Mutating an antibody Fv against a bacterial SAM hydroxide adenosyltransferase

The target, a bacterial SAM hydroxide adenosyltransferase or possibly one domain of it, had this sequence: VVELTYQKAKATKGEVKGNIPILDIQYGNVWSNISDELLNQAGIKLNDTLCVTISEGSQQKYAGKMPYVASFGDVPEGQPMVYLNSLLNVSVALNMDNFAQKHQVASGADWNIDVKKCTK

The starting binder, an Fv of heavy-chain and light-chain variable domains, had this sequence: VH: QVQLQQPGAELVKPGTSMKLSCKASGYTFSPDFFHWVKQRPGQGLEWIGMILDYFGVLKYNENFKSKATLTVDKSSSTAYMQFSSLTSEDSAVYYCVRAVEPRRGPSYITAYWGQGTTLTVSS VL: DIVLTQSPASLAVSLGQRATISCRASESLDLTRQNYLHWYQQKPGQPPKLLIFRDSIRASGIPVRFSGSGSRTDFTLTINPVEADDVATYYCHQSKSAPQTFGSGTKLEIK

Here is the predicted structure of the unmutated complex.
């Protein structure tokens, strides 16, 4: 028996943290276990600029800014975004491109994602 | 393109159990998740529940918890809804639905519905 | 459960005029400034077809004469101008809370 134990996603003011249990692999979209309810608890709202960090264990694989948007069309082609997938979970993608492939992001219990409002 | 294939009609006797199928095609390596919706003739739409087998996400409308069991066969990309004991009140059209999934570019906001299975429960 | 109350139950509109369909939710459908209210069109013998996603975003392939607006609990689908092809039943749908729920429908006819 393989025990896959994901840490529970959590929110603090301006920040949500979770894991990457799955990719929408055909498109390279990153699907987290962070719910829209946690975004609300953190005070994160549509159109906020978010600072996203993705790690495998302690090794950082990605850090960057991106907006929280309702639609892929709200960013230029090739640009990153935070959006909600069909399960209403926090997700990361590139418009018309493959985020996971480009940034060598995978899924699993040791993959972490941190999303917070940028302080700039 | 994503397509959801359902049998067009099923005729069954009261008191039996049966399983409705919904076969997805037009994609590979995506998570398997589905919703089921009931519509009786001349009436509105009633959400039955949803399943995403990847995380054991399984939610039911409370009115259907004792009536229906949702499962997914990942190897065939087929969703199933199994009825426990059919009555005439179960006669309806049943839709499987792949909910809106943003996947790329601004033109990809869509929902995929099967054509529905007309279930008739009659002696 | 979140109850969606649609009005009117039926509506007759002349070709080329505006149709307005309302949906009121028993609880706010807003989360993070997104309203989880959707609109569907259903013609006889067909599955429902998504028109409007999250209050105001037109689904792929939907003409601009369909628009949605609203906030929190009060939402409106507007069809302007109405065309003969728009004869159908229209449903609002909320996906904020399980169980997901639909309005009772508004039947649009040409007068």
């Amino acid at each position: 028996v393989v025990e896959l134990t994901y840490q529970k996603a959590k929110a603090t003011k301006g920040e949500v943290k979770g894991n990457i249990p799955i990719l929408d692999i055909q498109y390279g979209n990153v699907w987290s276990n962070i719910s829209d309810e946690l975004l609300n608890q953190a005070g994160i709202k549509l159109n906020d600029t978010l600072c996203v960090t993705i790690s495998e264990g302690s090794q950082q694989k990605y850090a960057g800014k991106m907006p929280y948007v309702a639609s892929f069309g709200d960013v230029p082609e090739g640009q990153p975004m935070v959006y909600l997938n069909s399960l209403l979970n926090v997700s990361v993608a590139l418009n018309m491109d493959n985020f996971a492939q480009k940034h060598q992001v995978a899924s699993g219990a040791d993959w972490n994602i941190d999303v917070k409002k940028c302080t700039k | 393109q994503v397509q959801l294939q359902q049998p067009g009609a099923e005729l069954v006797k009261p008191g039996t159990s049966m399983k409705l199928s919904c076969k997805a095609s037009g994609y590979t390596f995506s998570p398997d998740f589905f919703h089921w919706v009931k519509q009786r003739p001349g009436q509105g739409l009633e959400w039955i529940g949803m399943i995403l087998d990847y995380f054991g996400v399984l939610k039911y409308n409370e009115n259907f918890k004792s009536k229906a069991t949702l499962t997914v066969d990942k190897s065939s990309s087929t969703a199933y809804m199994q009825f426990s004991s059919l009555t005439s009140e179960d006669s309806a059209v049943y839709y499987c639905v792949r909910a809106v999934e943003p996947r790329r570019g601004p033109s990809y906001i869509t929902a995929y519905w099967g054509q529905g299975t007309t279930l008739t429960v009659s002696s | 459960d979140i109850v969606l109350t649609q009005s009117p139950a039926s509506l007759a509109v002349s070709l080329g005029q505006r149709a307005t369909i309302s949906c009121r939710a028993s609880e706010s459908l807003d989360l993070t400034r997104q309203n989880y209210l959707h609109w569907y069109q259903q013609k006889p013998g067909q599955p429902p077809k998504l028109l409007i996603f999250r209050d105001s975003i037109r689904a792929s392939g939907i003409p601009v004469r369909f628009s949605g607006s609203g906030s929190r609990t009060d939402f409106t689908l507007t069809i302007n101008p109405v065309e003969a092809d728009d004869v159908a039943t229209y449903y609002c749908h909320q996906s904020k809370s399980a169980p997901q729920t639909f309005g009772s429908g508004t039947k649009l006819e040409i007068k």

Every structure and binding outcome here was predicted by modeling, and none was measured. Residues are numbered sequentially along each chain, not by an antibody scheme.

At the starting site, heavy-chain CDR1 and CDR2 lay against the target around Ile22. Heavy-chain CDR3 reached target Asp24, Tyr27, Trp31, Phe72, Ser86 and Met96. Light-chain CDR1 met a target helix bearing Asp36, Glu37 and Asn40, along with nearby Leu46 and Tyr68. Each round mutated the best design so far, called the parent.

Round 1. Against the target, the heavy-chain Arg103→Tyr form was predicted to perform worse than the parent. In CDR3, the arginine had formed a salt bridge with target Asp24, packed against target Tyr27 and made a backbone hydrogen bond to target Asn29. The variant could not be placed reliably. Tyrosine can pack against a ring but has no positive charge, so losing the salt bridge was a likely cause. The parent was kept.

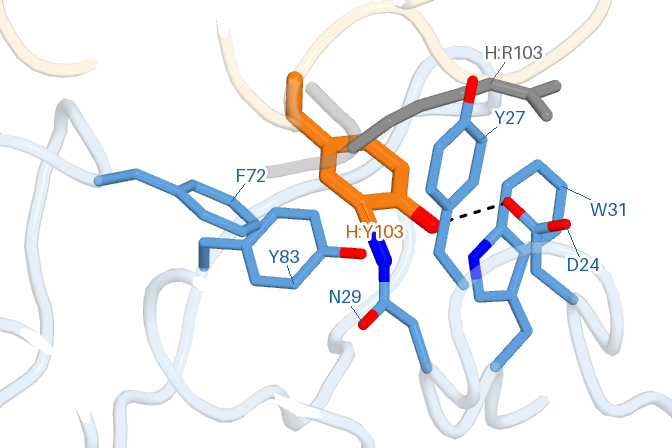
Heavy-chain Arg103→Tyr near target Asp24, Tyr27 and Asn29, with the old side chain in gray, the new one in orange and target residues in blue. Throughout, dashed lines are the polar contacts of just the one model drawn; the text follows the consensus of the predictions, so the two can differ.

Round 2. Introduced into the binder, light-chain Arg54→Gln lowered the predicted affinity. This CDR2 arginine had only grazed target Ala70, Leu84, Asn85 and Leu88, and the glutamine variant gave no dependable model of the complex. Arginine's reach or charge may have mattered, but such faint contacts did not explain the loss. Arginine stayed.

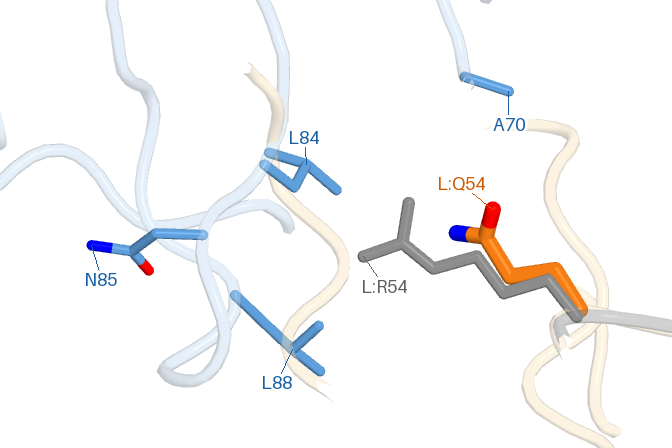
Light-chain Arg54→Gln, overlaid on the parent's pose, near target Ala70, Leu84, Asn85 and Leu88.

Round 3. For heavy-chain Pro106→Asp, the predicted consequence for complex formation was a gain. The CDR3 proline had made no persistent contact, and the aspartate only brushed target Met96. Elsewhere, heavy-chain Thr28 began to pack against target Gln26. Removing proline's backbone constraint may have let the loop settle differently, making the benefit indirect. This variant became the parent.

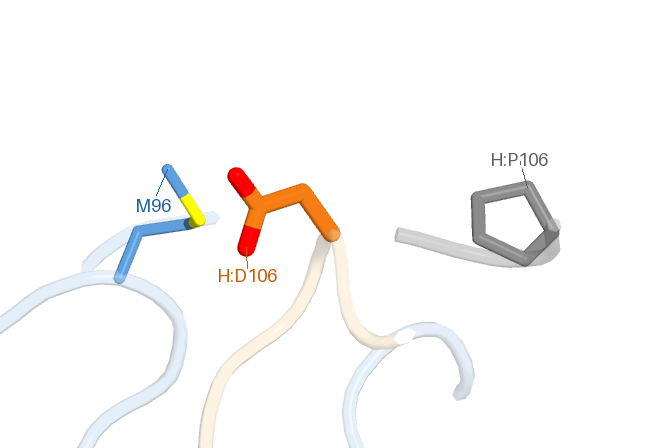
Heavy-chain Pro106→Asp near target Met96, with the earlier binder overlaid on the new pose.

Round 4. The heavy-chain Ser30→Arg and Arg103→Gln mutations together were predicted to hurt binding severely. In CDR1, heavy-chain Ser30 had sat lightly against target Asp24 and Gln26, while heavy-chain Arg103 had held the salt bridge to that aspartate. No trustworthy pose emerged. Glutamine cannot form a salt bridge, and a new arginine nearby apparently did not compensate, though it may have done harm of its own. Both mutations were dropped.

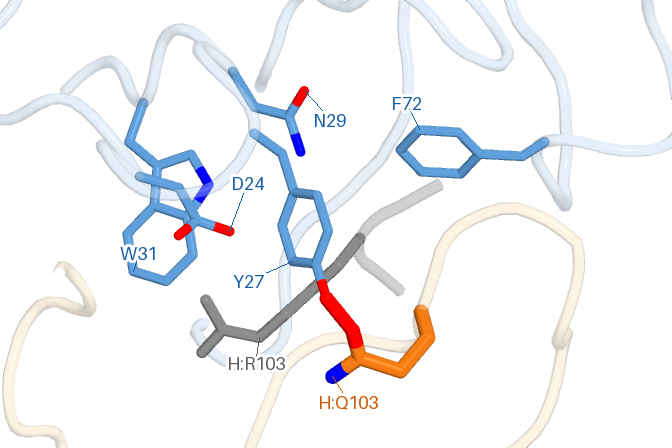
Heavy-chain Arg103→Gln near target Asp24, Tyr27 and Asn29.

Round 5. With heavy-chain Pro102→Val and Arg103→Tyr, the binder was predicted to perform far worse than the parent. The proline had packed against target Phe72 and Tyr83, and the variant's position on the target was uncertain. Valine is also hydrophobic but lacks the ring that restrains the backbone. Since the tyrosine had already been unfavorable alone, the valine's share could not be established. Neither was retained.

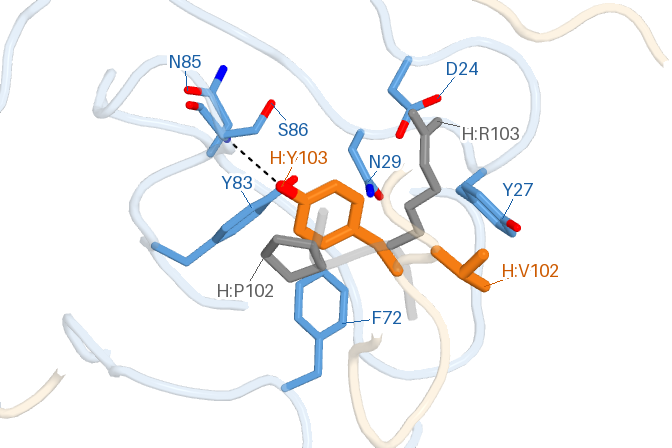
Heavy-chain Pro102→Val and Arg103→Tyr near target Asp24, Tyr27, Phe72 and Tyr83.

Round 6. Heavy-chain Glu101→Asp gave a predicted affinity that was badly compromised. This CDR3 glutamate had packed against target Trp31 and hydrogen-bonded to both the side chain and backbone of target Ser86, despite lying near the like charge of target Asp24. The variant had no reliable pose. Aspartate keeps the charge but is one methylene shorter, which suggested that reaching the serine mattered. Glutamate stayed.

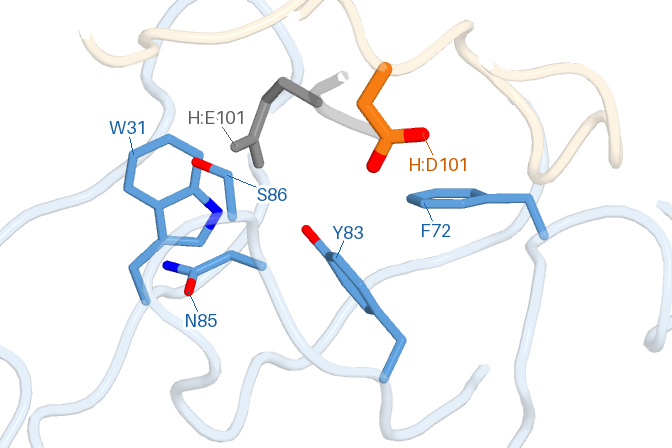
Heavy-chain Glu101→Asp, overlaid on the parent's pose, near target Trp31 and Ser86.

Round 7. Heavy-chain Glu101→His with Arg103→His brought a large predicted loss in complex formation. The pair removed the side chains that had bonded to target Ser86 and Asp24, and the modeling settled on no clear arrangement. Histidine is mostly uncharged at neutral pH and has a different reach from either original residue. Any relief of repulsion from target Asp24 was apparently outweighed, and the parent was unchanged.

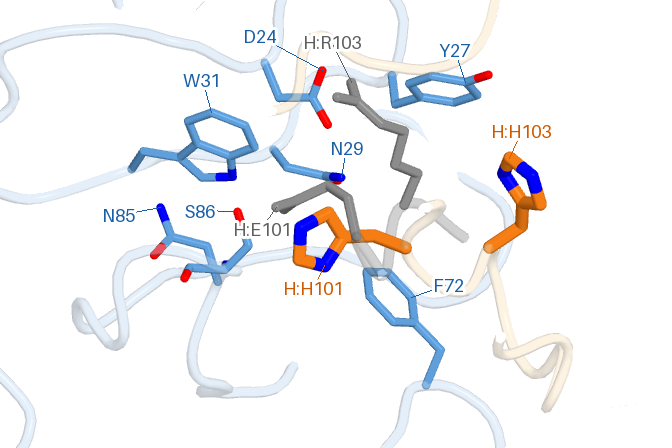
Heavy-chain Glu101→His and Arg103→His, overlaid on the parent's pose, near target Asp24, Tyr27, Trp31 and Ser86.

Round 8. Combining heavy-chain Arg103→Tyr with light-chain Thr32→Ala was predicted to weaken binding greatly. The CDR1 threonine had packed against target Leu39, Asn40 and Tyr68, hydrogen-bonded to that tyrosine, and made a backbone-to-backbone hydrogen bond with target Leu46. The variant could not be positioned with confidence. Alanine lacks the hydroxyl and some of the packing surface, but its effect was confounded with the loss of the arginine. The pair was discarded.

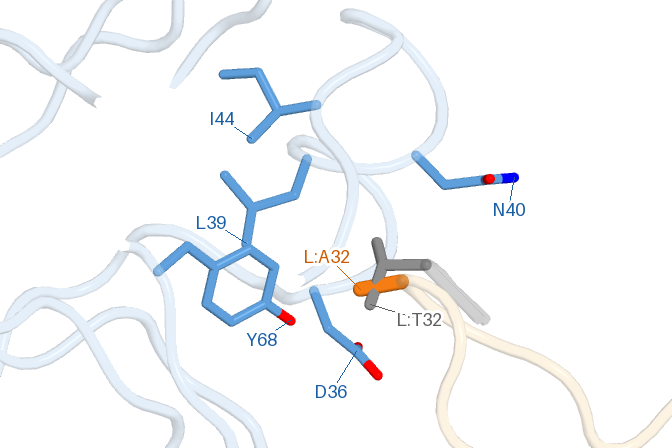
Light-chain Thr32→Ala, overlaid on the parent's pose, near target Leu39, Asn40 and Tyr68.

Round 9. The form carrying heavy-chain Thr28→Tyr and light-chain Thr32→Leu was predicted to fare much worse than the parent. The heavy-chain CDR1 threonine had rested against target Gln26, and the light-chain one against target Leu39, Asn40 and Tyr68. No credible complex resulted. Both replacements were bulkier, and leucine, like alanine, could not hydrogen-bond to target Tyr68. Either crowding or that missing bond could have contributed. Both threonines stayed.

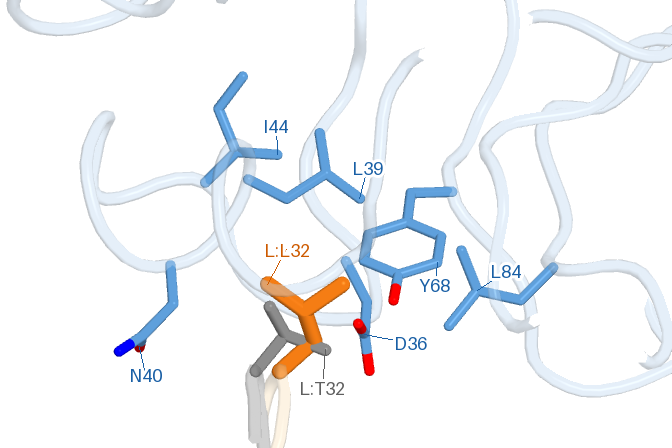
Light-chain Thr32→Leu, overlaid on the parent's pose, near target Leu39, Asn40 and Tyr68.

Round 10. Introduced together, heavy-chain Pro31→Glu and Phe55→Trp sharply reduced the predicted affinity. The CDR1 proline had packed against target Ile22, Asp24 and Trp31, and the CDR2 phenylalanine against the same isoleucine. The variant's pose remained unresolved. Glutamate may have been repelled by target Asp24, and tryptophan may have been too large, but the two effects were not separated. Neither mutation was kept.

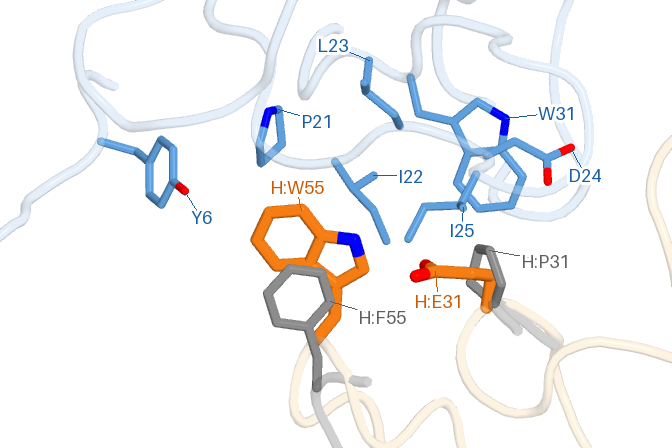
Heavy-chain Pro31→Glu and Phe55→Trp near target Ile22, Asp24 and Trp31.

Round 11. For heavy-chain Arg104→Gln with light-chain Lys96→Arg, the computed effect on complex formation was a gain. The glutamine packed against target Tyr27 and Met96 as the arginine had, so these contacts did not need a positive charge. In light-chain CDR3, the lysine had only skimmed target Leu88, whereas the new arginine formed a salt bridge with target Glu37. Arginine's longer reach toward the acidic helix was a plausible explanation, although neither mutation was tested alone. Both passed into the new parent.

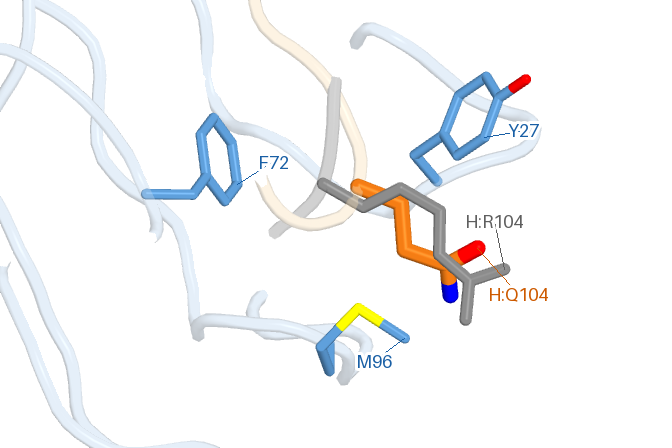
Heavy-chain Arg104→Gln near target Tyr27, Phe72 and Met96.

Round 12. The heavy-chain Arg103→Tyr and light-chain Gln34→Asn mutations were predicted to hurt binding. The tyrosine still packed against target Tyr27, but the salt bridge to target Asp24 was gone. In light-chain CDR1, the shorter asparagine gave up glutamine's packing on target Leu46 and hydrogen bond to target Tyr68, and bonded to the backbone of target Ala70 instead. The pose shifted: heavy-chain CDR1 gained packing on target Ile25 and Gln26, but heavy-chain Pro102 left target Phe72 and Tyr83, and light-chain Leu31 left target Glu37. Heavy-chain Glu101 also came close to the like charge of target Asp24. The new contacts apparently did not repay the losses, and the parent stood.

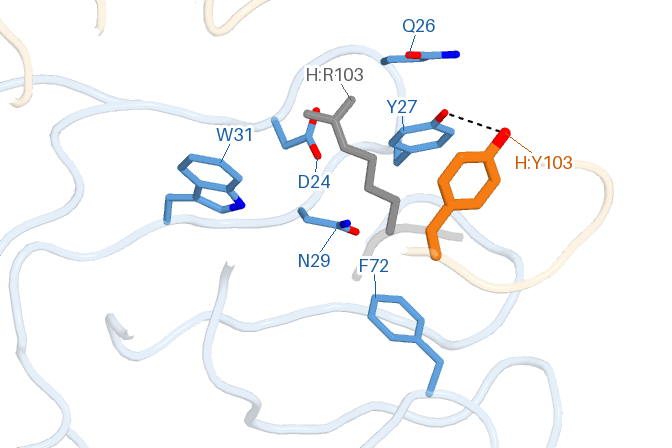
Heavy-chain Arg103→Tyr near target Asp24, Gln26 and Tyr27.

Round 13. Against the target, the light-chain Leu31→Lys form was predicted to perform far worse than the parent. The CDR1 leucine had packed against target Asp36, Glu37 and Asn40, and the lysine variant found no convincing pose. Although a positive charge might seem suited to those acids, the result suggested that leucine's branched, nonpolar shape mattered more here. Leucine stayed.

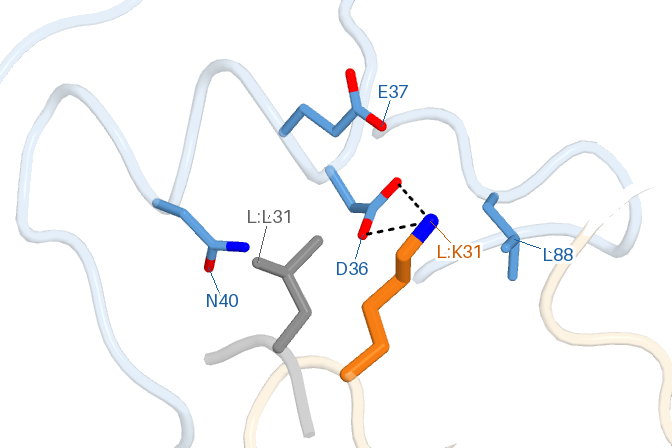
Light-chain Leu31→Lys near target Asp36, Glu37 and Asn40.

Round 14. Heavy-chain Ser107→Phe with light-chain Arg33→Gly gave a predicted affinity that was greatly improved. Neither serine nor phenylalanine made lasting target contact from this CDR3 position. The light-chain CDR1 arginine had lain against target Lys45, whereas glycine only grazed target Leu46. Elsewhere, heavy-chain Gln104 gained a hydrogen bond to the backbone of target Asp97, light-chain Gln34 packed against target Ala70, and light-chain Arg96 added a salt bridge with target Asp36, which light-chain Leu31 no longer touched. Removing a positive charge beside a lysine may have helped, as may reshaping either loop, but the credit could not be divided. Both mutations were kept.

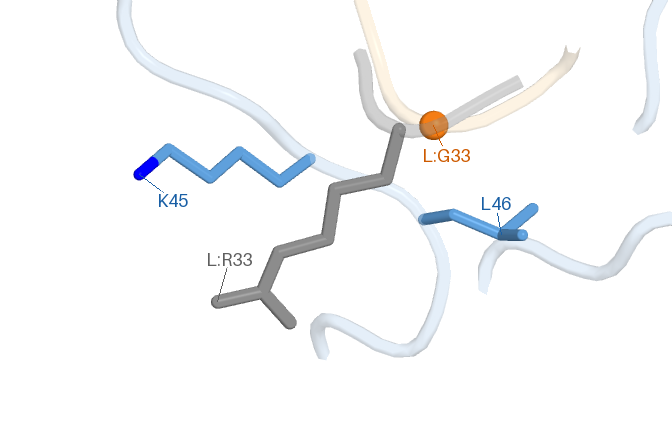
Light-chain Arg33→Gly near target Lys45 and Leu46.

The round 14 design was the best overall, with a confidently modeled interface and far better predicted binding than the start. It carried heavy-chain Arg104→Gln, Pro106→Asp and Ser107→Phe, plus light-chain Arg33→Gly and Lys96→Arg.

Its sequence was: VH: QVQLQQPGAELVKPGTSMKLSCKASGYTFSPDFFHWVKQRPGQGLEWIGMILDYFGVLKYNENFKSKATLTVDKSSSTAYMQFSSLTSEDSAVYYCVRAVEPRQGDFYITAYWGQGTTLTVSS VL: DIVLTQSPASLAVSLGQRATISCRASESLDLTGQNYLHWYQQKPGQPPKLLIFRDSIRASGIPVRFSGSGSRTDFTLTINPVEADDVATYYCHQSRSAPQTFGSGTKLEIK

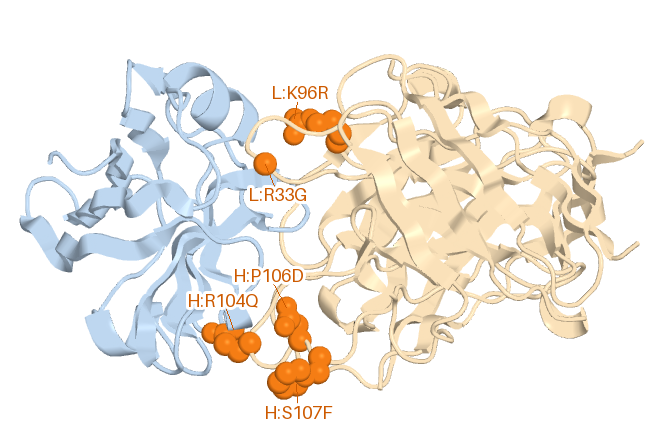
The whole final complex, with the target in pale blue, the binder in pale orange and the side chains that differ from the start as orange spheres.

For this target, the predictions favored a heavy-chain CDR3 with glutamate at 101 to reach target Ser86 and arginine at 103 to pair with target Asp24. Neutral glutamine suited heavy-chain 104, where it finally hydrogen-bonded to target Asn29 and nearby backbone. In the light chain, they favored nonpolar leucine at 31, arginine at 54, and arginine at 96 facing target Asp36 and Glu37. Evidence from paired mutations, and so less certain, supported keeping hydrogen-bonding threonine at light-chain 32 and the packing of heavy-chain Pro31, Phe55 and Pro102.

The predictions argued against shortening heavy-chain Glu101, removing the charge of heavy-chain Arg103, or putting lysine at light-chain 31 merely because acids lay nearby. The favored designs left the main anchors intact and changed residues around them, including ones with little or no target contact.